Client: Which surface does the binder cover? The target is a putative quinol monooxygenase from Bacteroidota: MNINLTAIIKSTEGNSDAMKALLLELLADSRKESACIQYDLHQDRENRNVFLFHEIWENQEGLDLHNSQPHIARFVSESVHIIDGPVIIHNTEKLA

The starting antibody Fv is: VH: QVQLVESGGGVVQPGRSLRLSCAASGFTFSEAAMHWVRQAPGKGLEWVAVIFPQFGFKSYIESVKGRFTISRDNSKNTLYLQMNSLRVEDTAVYYCALTRKHDGKWYFNWGQGTLVTVSS VL: DVVMTQSPLSLAVTLGQPASISCRSTQSLVTSLGNRMLNWFQQRPGQSPRRLIYKASERDSGVPDRFSGSESGTDFTLKISRVEAEDVGLYYCMQDRVFPHTFGQGTKVEIK

In silico complex, binder last:
């Protein structure tokens, strides 16, 4: 059963361009994973510090592997001083 | 006002399991990265594991991979360390610690520790 | 793993005199944003550790200004400008740039 996620990431004030660059790097590496079906990045039009990933993974094993990848570790390390709060994740049931 | 209180330590035989808990208060738990750091008697500090609020990212030192599991319950403001297949060399005081950003400052707070003794 | 090497491992200091502890990393601790991911901790006898310095040179809240941190490349230094009796204990550097995070071996500071 595919796993559908929406992840919400906020940068601190003044750091949205730096966050965008880090998130685009994370996106490029995440899309190379064989279990990654979809990994799309959006930025809120009004609050430029808000970013959303819309993700689809083949299964839980693939998602678990993703969350342990070197590119995740790099993002966590590189973003620590510009991220505003936790990453908010909605694990969703696809309704249509 | 930040408090971290560890519990669950004790004396166990090699090969057994223990679950450590760390009760947290005085800060927004969901914003913090949570750590376990240990110190064997008379020895230096050794980082053991971390769990980040970003993606639930977890990392462990090699000697505990496959045996220890870090986890958190944000609704209970509690950090856990499940320790399986314990070895004599796991004997240490286990500290709970946090890192977080608040008001532009970076905080690092420690608990008082809980002793785990693995002996036959 | 990143190895953090402290020097000296033991230091006896006269009250009121300066003390200096070195820490060397086997690799760069600098992020793409220019932050140095190096911390210094103090552990007084019988107590939990306390952070003194983060980002190689930023003093933590409540830490006396006699403590300072500096860096040159992969070499990091903790200085105490005038050692006081309360400064006795163990001092550790720790890198949090690369997983797993790693500590130096520790430096024991004593009053002679």
């Amino acid at each position: 059963m595919n796993i559908n996620l929406t992840a919400i990431i906020k940068s601190t004030e003044g750091n949205s361009d730096a966050m965008k660059a880090l998130l685009l790097e994370l996106l490029a590496d995440s899309r190379k994973e064989s279990a990654c079906i979809q990994y799309d990045l959006h930025q809120d039009r009004e609050n430029r510090n808000v970013f959303l990933f819309h993700e689809i993974w083949e299964n839980q094993e693939g998602l678990d592997l993703h969350n342990s990848q070197p590119h995740i570790a790099r993002f966590v390390s590189e973003s620590v001083h510009i991220i505003d709060g936790p990453v908010i994740i909605h694990n969703t049931e696809k309704l249509a | 006002q930040v408090q971290l209180v560890e519990s669950g330590g004790g004396v166990v035989q090699p090969g057994r399991s223990l679950r450590l808990s760390c009760a947290a208060s005085g800060f927004t738990f969901s914003e913090a990265a949570m750590h376990w750091v240990r110190q064997a008697p008379g020895k230096g500090l050794e980082w053991v594991a971390v769990i980040f609020p970003q993606f639930g990212f977890k990392s462990y030192i090699e000697s505990v991979k496959g045996r220890f599991t870090i986890s958190r319950d944000n609704s209970k403001n509690t950090l856990y360390l499940q320790m399986n297949s314990l070895r004599v060399e796991d004997t240490a005081v286990y500290y709970c610690a946090l890192t977080r950003k608040h008001d532009g400052k970076w905080y690092f707070n420690w608990g008082q520790g809980t002793l785990v003794t693995v002996s036959s | 793993d990143v190895v953090m090497t402290q020097s000296p491992l033991s230091l006896a200091v006269t009250l009121g005199q300066p003390a200096s502890i070195s820490c060397r990393s086997t690799q760069s601790l600098v992020t793409s944003l220019g932050n140095r991911m190096l911390n210094w901790f103090q552990q007084r006898p019988g107590q939990s550790p306390r952070r003194l310095i983060y980002k190689a040179s930023e003093r933590d809240s409540g830490v006396p200004d006699r403590f300072s941190g500096s860096e040159s490349g992969t070499d990091f230094t903790l200085k105490i400008s005038r050692v006081e009796a309360e400064d006795v204990g163990l001092y550790y550097c720790m890198q949090d740039r690369v997983f797993p995070h790693t500590f130096g071996q520790g430096t024991k500071v004593e009053i002679k």

Consultant: Mainly a helical stretch around Ile72 to Val80 and the following loop, His81 to Val87. Heavy-chain residues carry H:, light-chain residues L:, and target residues no prefix; numbering is sequential along each chain, not an antibody scheme. All structures and binding effects here are computed, not measured.

Client: Each trial builds on the incumbent, the best design so far. Which way does L:S32T move binding?

Consultant: Neither way, by prediction, so the starting design stays. In CDR-L1, threonine preserves serine's hydrogen bonds to Glu78. Its extra methyl group touches that residue without apparent benefit.

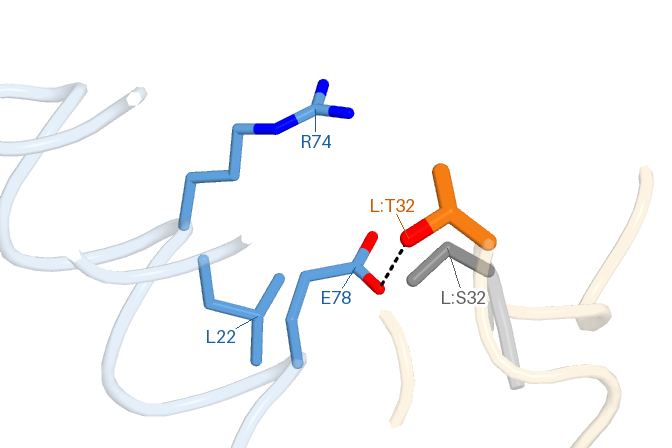
L:S32T near Glu78, with the old side chain gray, the new one orange and target residues blue. Dashes in these pictures mark polar contacts in a single prediction; the text follows the consensus of the predictions, so the two can differ.

Client: Should I worry about H:F55L?

Consultant: Yes, predicted binding is far worse. H:Phe55 in CDR-H2 lies against Ile72, Phe75 and Val87, whereas leucine reaches only Ile72. H:Pro53 also leaves Pro86, and H:Gln54 loses Ile83 and its hydrogen bond to the Gly85 backbone. The broad ring probably seats the whole loop.

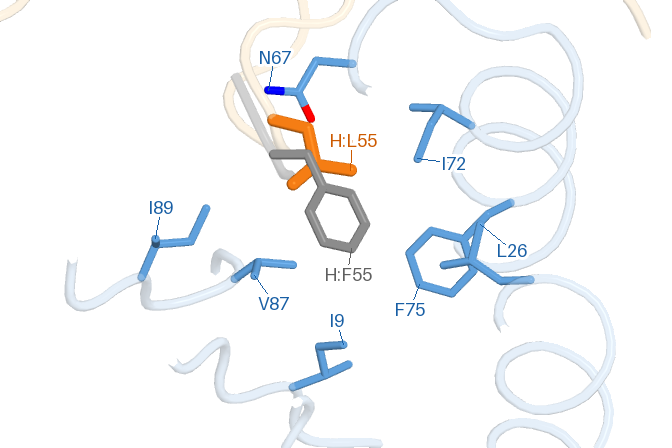
H:F55L with Ile72, Phe75 and Val87.

Client: How does H:K101R rank against the incumbent?

Consultant: Above it in predicted binding, so it is carried forward. In CDR-H3, lysine's hydrogen bond to the His81 backbone gives way to arginine's contact with Thr12. Longer reach may help, though that exchange alone hardly explains the gain.

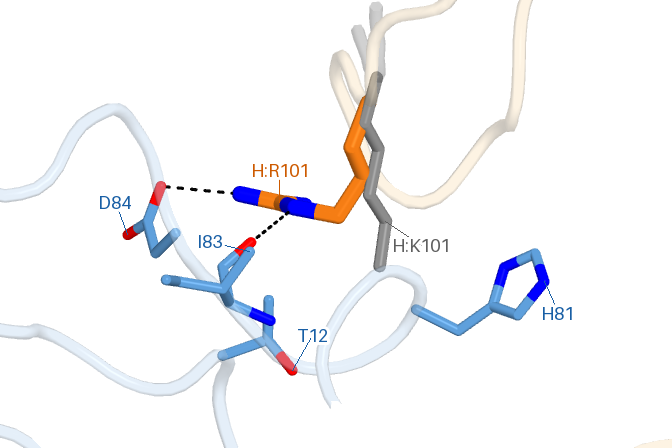
H:K101R among Thr12, His81, Ile83 and Asp84.

Client: Does H:P53G leave affinity intact?

Consultant: No, predicted affinity falls sharply. Proline rests against Pro86; with glycine, the complex cannot be placed reliably. Losing both the ring and its backbone restraint may loosen CDR-H2.

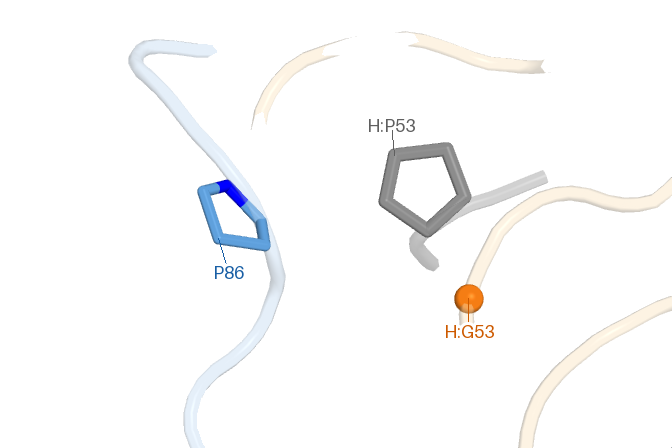
H:P53G beside Pro86, with the variant laid onto the earlier design's pose.

Client: Does H:E31D make the binder less sticky?

Consultant: No, it is predicted to be about as sticky, and is not adopted. In the incumbent, H:Glu31 of CDR-H1 contacts Pro86; the shorter aspartate only grazes Gly85 and Pro86. That contact seems to matter little.

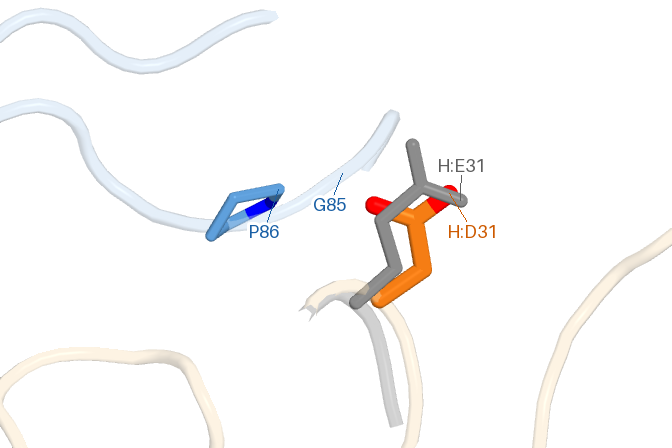
H:E31D near Gly85 and Pro86.

Client: Where does H:F52L + L:L33R take binding?

Consultant: Steeply downward in the model. H:Phe52 covers Val76 and L:Leu33 meets Ala18 and Ile82, but the variant has no dependable pose. Shrinking one hydrophobic side chain or charging the other could be responsible; this trial cannot say which.

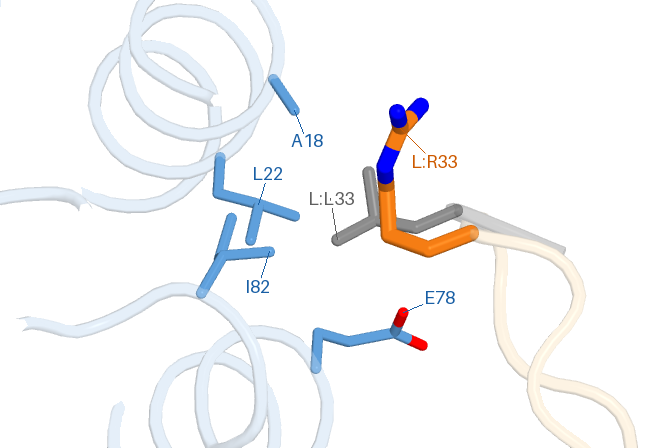
L:L33R with Ala18, Leu22, Glu78 and Ile82.

Client: Could H:F55L wreck binding now that H:Arg101 is present?

Consultant: Yes, the prediction is again far worse. Leucine holds Ile72 and Val87 but misses Phe75. Although L:Phe99 gains Val76, H:Glu31 and H:Pro53 lose Pro86, and the H:Gln54 bond to Gly85 disappears. Hydrophobicity alone seems insufficient here.

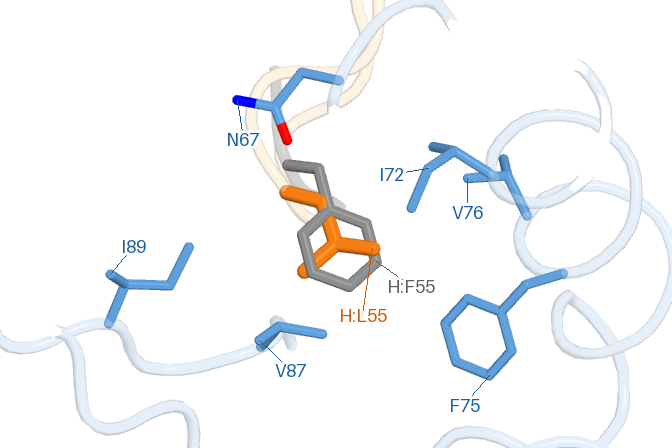
H:F55L amid Ile72, Phe75, Val76 and Val87.

Client: Where would you rank H:F55D + H:F57Y?

Consultant: Far below the incumbent in predicted binding, with no trustworthy pose. The original rings jointly cover Ile72, with H:Phe55 extending to Phe75 and Val87, and H:Phe57 to Ala73 and Val76. Burying aspartate there would plausibly be costly, but tyrosine's effect cannot be separated.

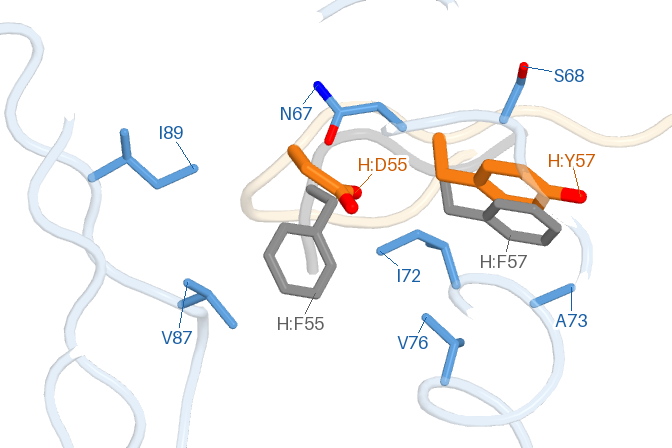
H:F55D + H:F57Y near Ile72, Ala73, Val76 and Val87, with the variant laid onto the earlier design's pose.

Client: Does affinity survive H:P53L + H:F57I?

Consultant: No, computed affinity drops heavily, and the binding arrangement is uncertain. The mutations remove the proline facing Pro86 and the ring spanning Ile72, Ala73 and Val76. Both replacements are hydrophobic, so shape or loop geometry may be at fault, at either position.

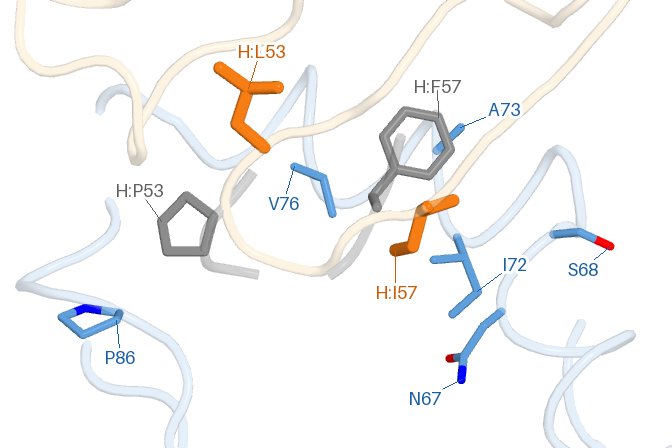
H:P53L + H:F57I with Ile72, Ala73, Val76 and Pro86.

Client: Is the binder less sticky with H:F52L + L:K55N?

Consultant: Yes, much less, according to the model, which finds no convincing pose. H:Phe52 sits on Val76, and L:Lys55 of CDR-L2 lies along His81; both replacements are shorter. H:F52L is a suspect, appearing in both this and an earlier poor pair, but neither isolates it.

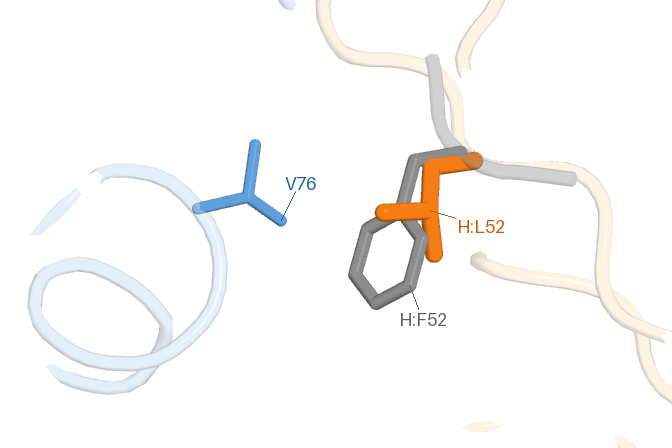
H:F52L beside Val76.

Client: What direction does binding take with H:F55L + L:S32R?

Consultant: Strongly downward, as predicted. L:Arg32 replaces serine's hydrogen bond to Glu78 with salt bridges to Glu25 and Glu78. However, H:Leu55 retains only Ile72, and H:Gln54 again loses its bond to Gly85. H:F55L is very costly alone, and the new charge pairs do not rescue it.

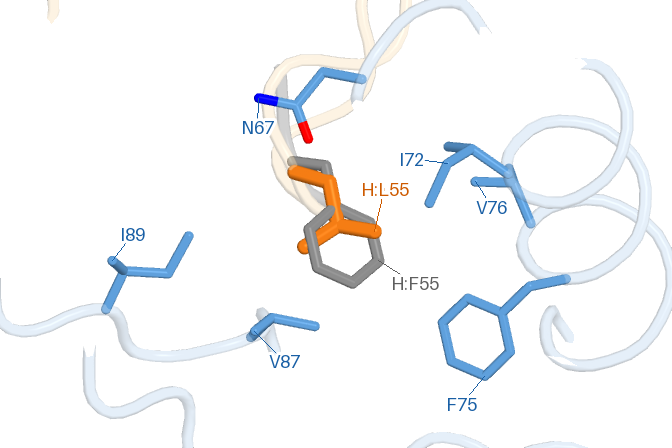
H:F55L near Ile72, Phe75 and Val87.

Client: I'm worried H:W106F + L:R97H might wreck binding. Should I be?

Consultant: No, it is expected to enhance binding, and both mutations enter the incumbent. In CDR-H3, phenylalanine keeps tryptophan's contact with His81 but not Val80. In CDR-L3, histidine keeps the backbone hydrogen bond with Ser77 but gives up arginine's salt bridge to Glu78. H:Glu31 also leaves Pro86. These losses do not explain the gain, and neither mutation can be credited alone.

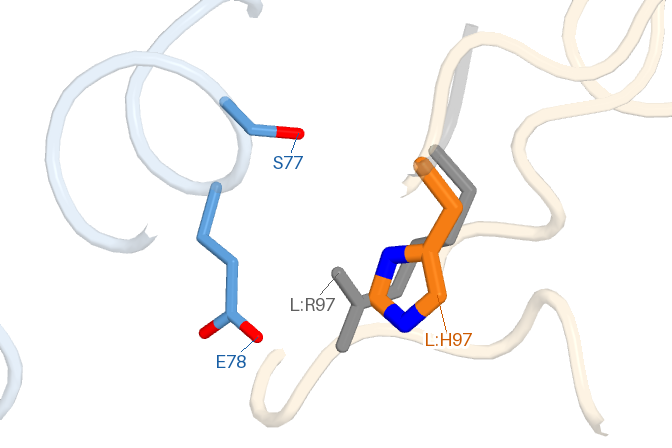
L:R97H with Ser77 and Glu78.

Client: How does L:L33Y compare with the incumbent?

Consultant: It ranks higher in predicted binding and takes over. Leucine here touches Leu22 and Ile82. Tyrosine spreads across Ala18, Glu78, His81 and Ile82, hydrogen-bonding to the backbones of Glu78 and His81. L:Asn35 gains a hydrogen bond to His81, L:His97 gains one to Glu78, and L:Phe99 meets Val76, while L:Ser32 loses a bond to Glu78. A ring with a hydroxyl probably suits this spot, where nonpolar side chains adjoin accessible backbone.

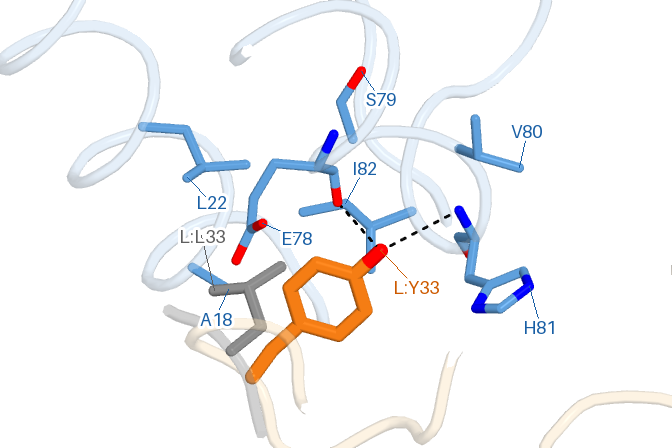
L:L33Y among Ala18, Leu22, Glu78, His81 and Ile82.

Client: Is affinity preserved with H:F106R?

Consultant: No, modelled affinity drops greatly. Arginine still lies against His81, adding hydrogen bonds to it and to the Val80 and His81 backbones. But H:Arg101 loses the salt bridge it makes with Asp84 in the incumbent. L:Tyr33 loses its hold on His81 while gaining Leu22, and L:Ser32 regains its Glu78 bond. The new bonds apparently cannot repay the disturbance to neighbours.

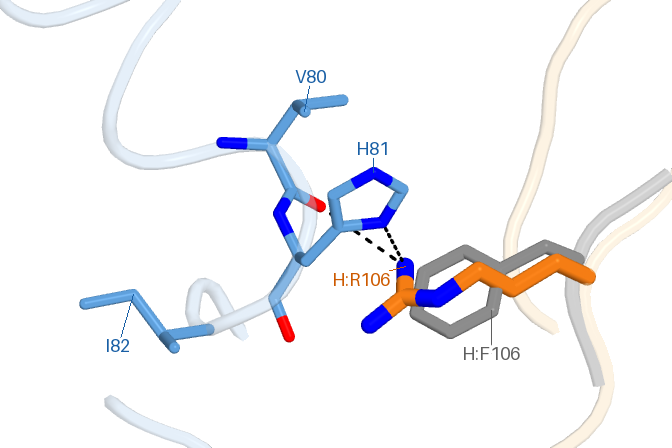
H:F106R with Val80, His81 and Ile82.

Client: Does H:F52E reduce stickiness?

Consultant: Yes, predicted stickiness falls a long way. Glutamate still touches Val76, but probably pays for holding a charge against a nonpolar surface. H:Phe106 gains Val80, yet H:Gln54 loses its Gly85 bond, H:Arg101 its Asp84 salt bridge, and L:Tyr33 its packing against His81.

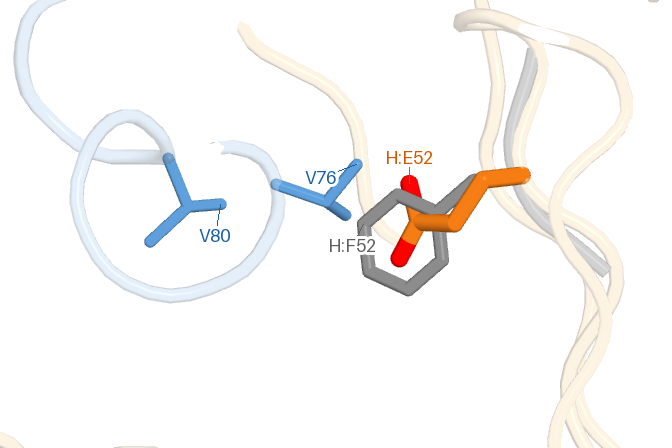
H:F52E near Val76 and Val80.

Client: Which design is best overall?

Consultant: The one carrying H:K101R + H:W106F + L:L33Y + L:R97H. Its predicted binding is far better than the start's, with a confidently modelled interface. Its sequence is: VH: QVQLVESGGGVVQPGRSLRLSCAASGFTFSEAAMHWVRQAPGKGLEWVAVIFPQFGFKSYIESVKGRFTISRDNSKNTLYLQMNSLRVEDTAVYYCALTRRHDGKFYFNWGQGTLVTVSS VL: DVVMTQSPLSLAVTLGQPASISCRSTQSLVTSYGNRMLNWFQQRPGQSPRRLIYKASERDSGVPDRFSGSESGTDFTLKISRVEAEDVGLYYCMQDHVFPHTFGQGTKVEIK

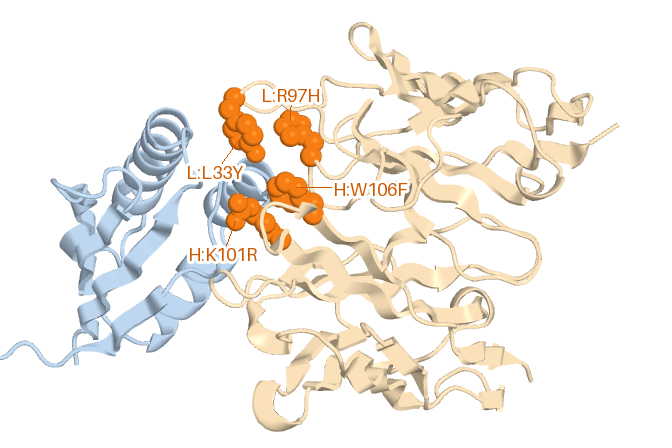
The whole final complex, target pale blue and binder pale orange, with side chains that differ from the start as orange spheres.

Client: What does this target want from a binder?

Consultant: The predictions favor an intact CDR-H2: phenylalanines at H:52, H:55 and H:57 over the nonpolar patch of Ile72, Ala73, Phe75, Val76 and Val87, H:Pro53 against Pro86, and H:Gln54 bonded to the Gly85 backbone. The evidence is firmest for H:Phe55; H:Phe57 changes only in pairs.

Around His81, they favor tyrosine at L:33, arginine at H:101 reaching Thr12 and Asp84, and phenylalanine at H:106, adopted together with L:His97 beside Ser77 and Glu78. L:32 accepts serine or threonine, and H:31 either acidic residue.

They disfavor leucine at H:55, glycine at H:53, acidic side chains on the nonpolar patch, and arginine at H:106, where added hydrogen bonds come with lost contacts nearby.